Researcher: A helical tyrosine, flanked by acidic residues, marks the site on our target, the probable RNA-binding protein MJ0652 from Methanocaldococcus jannaschii.

The target: MVIFMTEEQKRKLTGKMKRMLRAKAHHLEPVVWVGKEGSEKVIKEVDRQLKERGLIKVKVRKAALLYEDKYEIAEKLAKACDAEVVSVVGHVITLFRPREGWKKYLAKKPKKKVKKDEKIIELFEKFKKKAVKE

The starting 93-residue minibinder: SVEIIFRLFVEMLREEGANVSEELVEKMRESFPEFAKEVEIILASGPEDPEEEFQRLVGRYLQKNGFSEEFIQRFINSPFNSVFLELFRIEYQ

In silico complex, binder last:
């Protein structure tokens, strides 16, 4: 059954879960720093910290930003370590990878996604009507 | 869905006067999910000025896809860019 709903069975952190994880992370101190040598140099350490802790903060030093955008760093680290970005605030990236694995976090495609698409299309069409009048 | 937002984005680019070939559309489609993930991170992070952060991301995405700096500045300062961000707000609620 692995192929069944594989794209929708992949990990998805809901907005509610991200808010809960941000709250849990508030008091944490960074455990990994990204410096001038870039995000790729810290992947192994980020992976080790996520394996041990599950929820960590990564501090981005100013020198690293000369070569990579902080959101790009966040995405690269999350992808390389099979983690999700919970937030990026200032120069601090919060990453989550559940120590029990992602199985509990698989999401079905809910009916509300169809309603979102309707709202998305409706907003765009409303905007186009106003733009024509102006 | 991100795919619907992408299709509307291509329409916005064409409305602003970009000549977006079908080859360019397919190139952009391949990288758009990564762009959309970065937008999700911005919105989840709650920055002080999310519109400014979004403009920067849009500018970078367009630059990587070969759009001129003149067009990029016109697009990110247009009402289309604000609408574009609002589509993601709906998607990521």
């Amino acid at each position: 059954m692995v192929i069944f709903m594989t794209e929708e069975q992949k990990r998805k952190l809901t907005g509610k879960m991200k808010r809960m994880l941000r709250a849990k992370a508030h008091h944490l101190e960074p455990v990994v720093w990204v410096g001038k040598e870039g995000s790729e140099k810290v992947i192994k350490e980020v992976d080790r910290q996520l394996k041990e802790r599950g929820l960590i903060k990564v501090k981005v030093r100013k020198a690293a930003l000369l070569y990579e955008d902080k959101y790009e760093i966040a995405e690269k680290l999350a992808k390389a370590c099979d983690a999700e970005v919970v937030s990026v605030v200032g120069h601090v990236i919060t990453l989550f990878r559940p120590r029990e694995g992602w199985k509990k976090y698989l999401a079905k495609k809910p009916k509300k996604k169809v309603k979102k698409d309707e709202k998305i299309i409706e907003l765009f069409e409303k905007f186009k009507k106003k733009a024509v009048k102006e | 869905s991100v795919e619907i937002i992408f299709r509307l984005f291509v329409e916005m680019l064409r409305e602003e006067g970009a000549n977006v070939s079908e080859e360019l559309v397919e190139k952009m489609r391949e990288s758009f999910p990564e762009f959309a993930k970065e937008v999700e991170i911005i919105l989840a992070s709650g920055p002080e000025d999310p519109e400014e952060e979004f403009q920067r991301l849009v500018g970078r995405y367009l630059q990587k896809n070969g759009f001129s700096e003149e067009f990029i500045q016109r697009f990110i300062n247009s009402p289309f860019n604000s609408v574009f961000l609002e589509l993601f707000r709906i998607e990521y609620q």

Modeller: Every structure and binding outcome here is computed rather than measured. Each candidate is compared with the parent sequence, the best design so far.

Researcher: The first candidate has E11L, E53M, V83I and E91Y. Binder E11 meets target F124 and K128, while E53, V83 and E91 touch target Y71, F127 and K116, respectively. Are these swaps favourable?

Modeller: No, they are predicted to be unfavourable. No reliable pose emerges, so contacts cannot explain why.

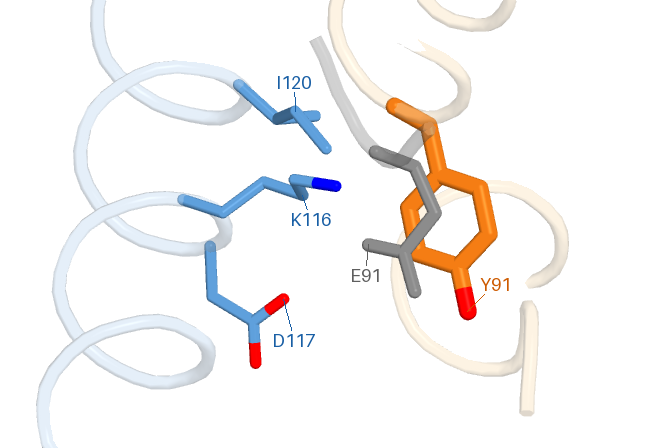
E91Y near target K116, D117 and I120, with the old side chain gray, the new one orange and target residues blue. Throughout, dashed lines are the polar contacts of just the one model drawn; only those that persist from model to model count as bonds in the text.

Researcher: In binder helix 3, E53 rests on target Y71 and L57 has no lasting contact. How does E53Y with L57Y compare?

Modeller: It is predicted to bind far more tightly and becomes the parent sequence. Y53 covers target D69 and Y71, and Y57 hydrogen-bonds to D69. Added packing and less negative charge near an acidic patch may both help.

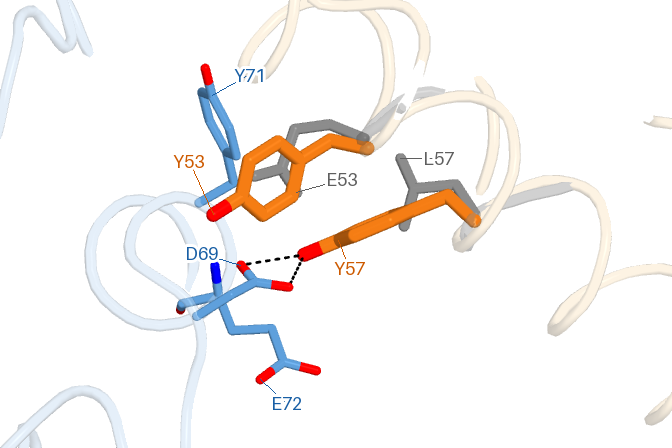
E53Y and L57Y by target D69, Y71 and E72, with the old binder laid onto the new pose.

Researcher: Binder I42 touches target Y71, and L87 lies against target I120 and L123. Are I42L and L87F harmful or helpful?

Modeller: Very harmful, in the prediction. Both keep their partners and F87 adds target F124, but binder E11 and E40 lose salt bridges. The altered shapes may shift the fit.

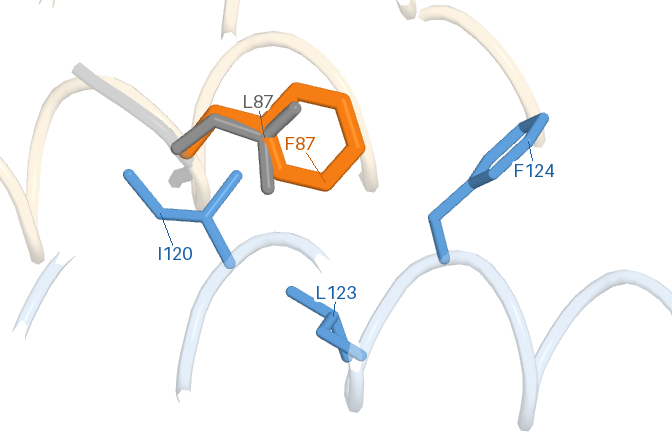
L87F beside target I120, L123 and F124.

Researcher: Next come E40Q, E48H, Y53F and E91L. Binder E40 and E48 pair with target K18 and K70, Y53 covers target D69 and Y71, and E91's backbone bonds to target K116. Is this set favourable?

Modeller: No, it is computed to be strongly unfavourable, with no dependable pose. Removing two salt-bridging acids could matter, but no swap is isolated.

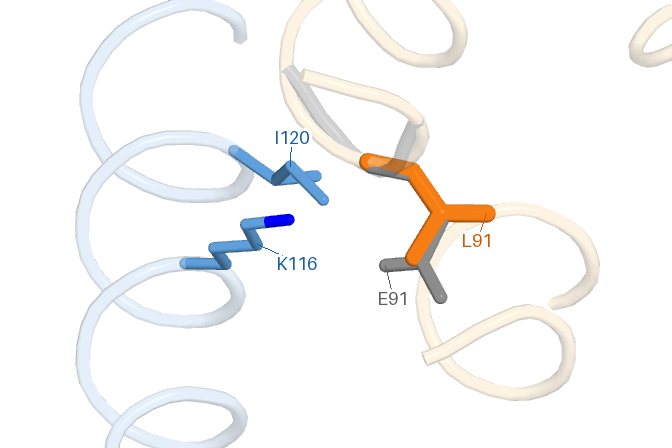
E91L near target K116 and I120, with the old binder laid onto the new pose.

Researcher: How does the candidate with S1H, L8Y, E11D and E48Q bind? Binder S1 hydrogen-bonds to target D117, L8 sits against target I120 and F124, and the glutamates pair with target K128 and K70.

Modeller: Far more weakly than the parent sequence, by prediction. Its placement is uncertain, so crowding by the larger tyrosine is only a guess.

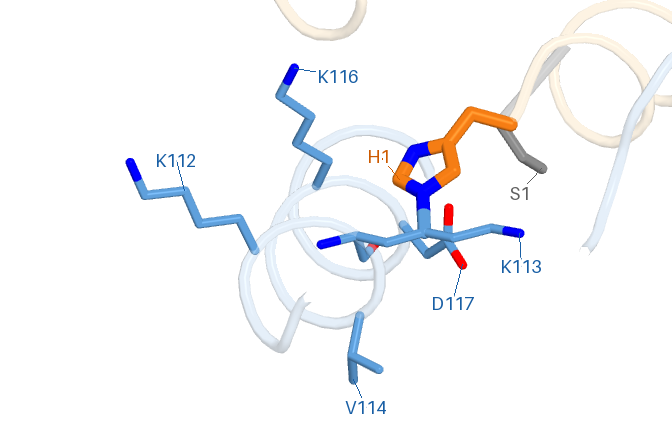
S1H near target K113, K116 and D117.

Researcher: Binder E15 pairs with target K128. In helix 2, K37 pairs with target E84, E38 sits near target E75, and I42 touches target Y71. Do E15M, K37R, E38Q and I42M help or harm?

Modeller: They are predicted to help, and all carry forward. The methionines lie against target K128 and Y71, R37 pairs with target E75, and Q38 touches target E72. Relief of the repulsion between binder E38 and target E75 plausibly contributes.

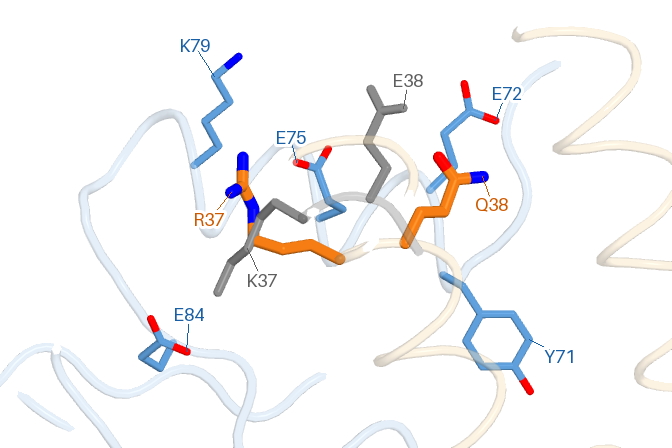
E38Q and K37R among target Y71, E72, E75, K79 and E84.

Researcher: Are Q38E and Y57L favourable, given that binder Q38 touches target E72 and Y57 hydrogen-bonds to target D69?

Modeller: No, modelled binding is far weaker. E38 puts negative charge beside target E72 and E75, while L57 only grazes target D69. Repulsion is a likely cause, though this pair cannot separate the effects.

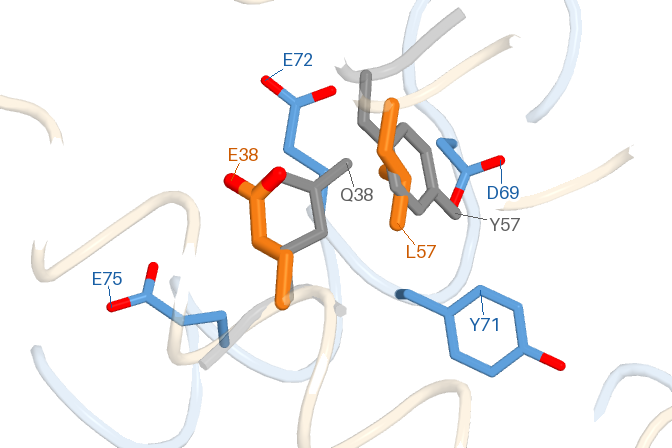
Q38E and Y57L by target D69, Y71, E72 and E75.

Researcher: Take L8N, V10I, P47S and P79E. Binder L8 contacts target I120 and F124, V10 has no regular partner, loop residue P47 brushes target Y71, and P79 meets target F127. How does binding compare?

Modeller: It is expected to be weaker. S47 settles against target Y71 and E79 adds a salt bridge to target K130, but N8 loses target I120. A polar amide probably suits that greasy patch poorly.

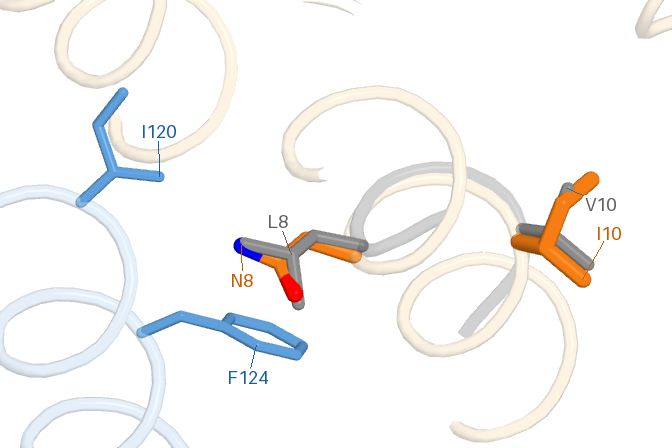
L8N and V10I with target I120 and F124.

Researcher: Are S31D, F80Y, L87M and E91A harmful or helpful? Binder S31 has no stable contact. In helix 5, F80 meets target F127, L87 meets target I120 and L123, and E91 bonds to target K116.

Modeller: Harmful, as modelled. Y80 keeps its partner and A91 its backbone bond, but M87 trades target L123 for F124, and both binder ends lose backbone hydrogen bonds. Leucine may fit position 87 better, although neither replacement comes alone.

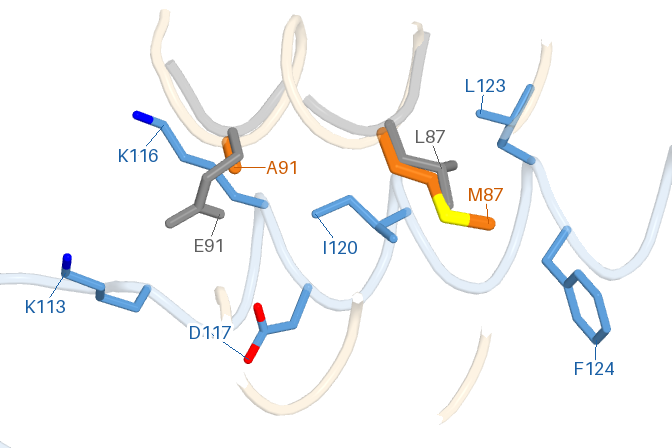
L87M and E91A near target K116, I120, L123 and F124.

Researcher: Binder E34 pairs with target K79, S45 hydrogen-bonds to target Y71 and V88's backbone, and Y57 to target D69. Are E34S, S45E and Y57L favourable?

Modeller: They are predicted to be about neutral, so the parent sequence stays. S34 hydrogen-bonds to target E75 and K79, E45 pairs with target K70, and L57 rests on target D69. Gains may offset the lost bonds.

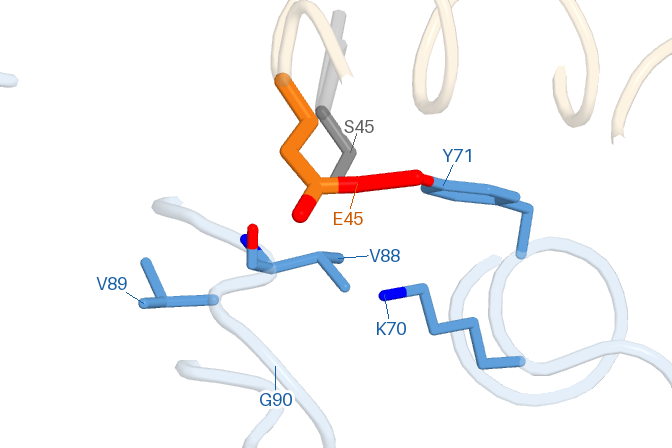
S45E by target K70, Y71 and V88.

Researcher: How about S45D, Y57L and I90E? Binder S45 and Y57 have those same hydrogen bonds, and I90 lies against target K116, K119 and I120.

Modeller: This candidate is computed to bind more tightly and becomes the parent sequence. D45 hydrogen-bonds to target Y71, L57 touches target D69, and E90 meets target K119, I120 and L123. These contacts don't clearly explain the gain, but tolerance of L57 points to Q38E as the earlier problem.

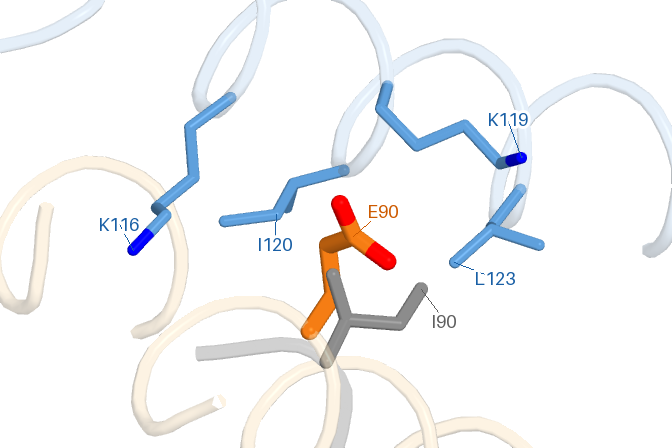
I90E among target K116, K119, I120 and L123.

Researcher: Do I5V, D45S, Y53D and E90I help or harm? Binder I5 touches target I120, Y53 now leans on target K70 and Y71, and D45 and E90 sit as you describe.

Modeller: They help slightly in the prediction and carry forward. V5 and I90 keep the same partners, and S45 touches target V88. The hydrogen bond to target Y71 passes from binder position 45 to D53, perhaps compensating for the lost ring.

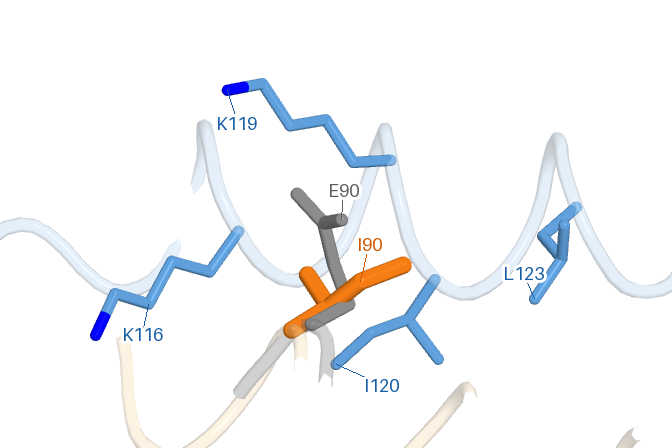
E90I among target K116, K119, I120 and L123.

Researcher: Are L8D, E40Q and R56V favourable? Binder L8 contacts target I120 and F124, E40 now lacks a steady partner, and R56 pairs with target D69.

Modeller: No, predicted binding is much weaker. The binder sits differently, with D8 against target M20 and K24, and neither Q40 nor V56 holding a contact. Charging a hydrophobic anchor while removing a salt bridge probably undermines the original arrangement.

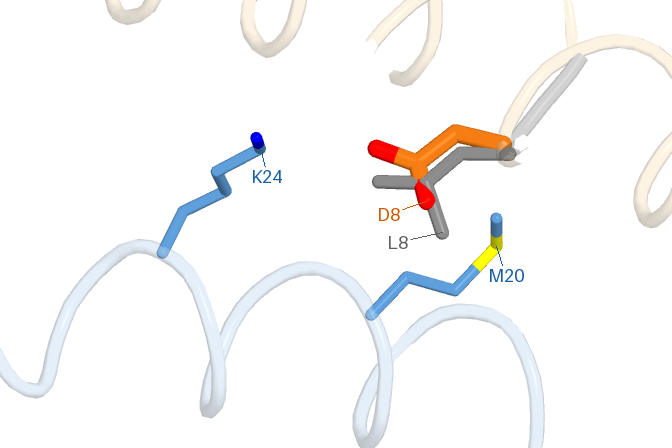
L8D by target M20 and K24, with the old binder laid onto the new pose.

Researcher: How does the candidate with E11L, M12D, S45W and R56T compare? Binder E11 and M12 touch target F124, S45 touches target V88, and E11 and R56 pair with target K128 and D69.

Modeller: It is modelled to bind far more weakly. W45 spreads across target K18, R22 and V86 through V88, but D12 loses target F124 and both salt bridges disappear. The tryptophan's extra contact apparently cannot repay those losses, and its bulk may itself hurt.

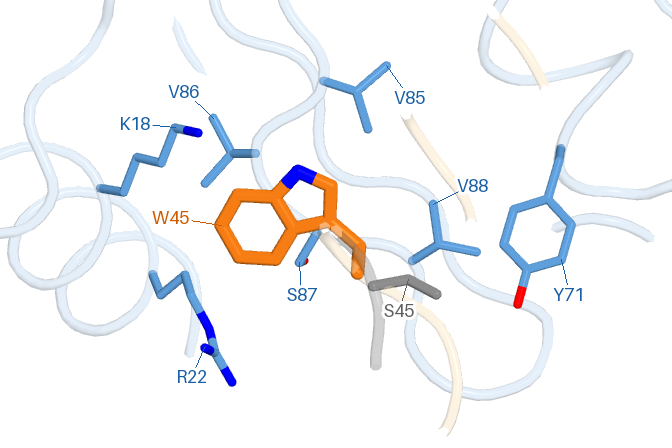
S45W near target K18, R22, V86, S87 and V88.

Researcher: Which design comes out best overall?

Modeller: The candidate made with I5V, D45S, Y53D and E90I. Its net swaps from the start are I5V, E15M, K37R, E38Q, I42M and E53D. It is predicted to bind far better than the start, with a confidently modelled interface.

Its sequence: SVEIVFRLFVEMLRMEGANVSEELVEKMRESFPEFARQVEIMLASGPEDPEEDFQRLVGRYLQKNGFSEEFIQRFINSPFNSVFLELFRIEYQ

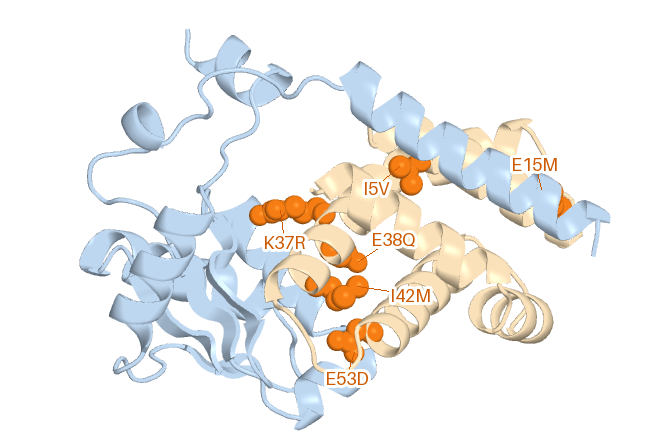
The whole final complex, with the target pale blue, the binder pale orange and side chains that differ from the start as orange spheres.

Researcher: What does this target want from a binder?

Modeller: The predictions favour hydrophobic side chains along the target helix bearing I120, L123, F124 and F127, supplied by binder L8, M12, F80, V83 and L87, with E11 pairing with target K128. Around target Y71, they favour packing from binder I41 and M42, a hydrogen-bond partner at binder 45 or 53, neutral Q38, and positive R56 and R60 facing target D69 and E72.

They disfavour an acid at binder 38, polar residues at 8 or 12, and replacing L87 or R56. Because the swaps come in groups, these preferences remain inferences, and extra contacts alone do not ensure tighter predicted binding.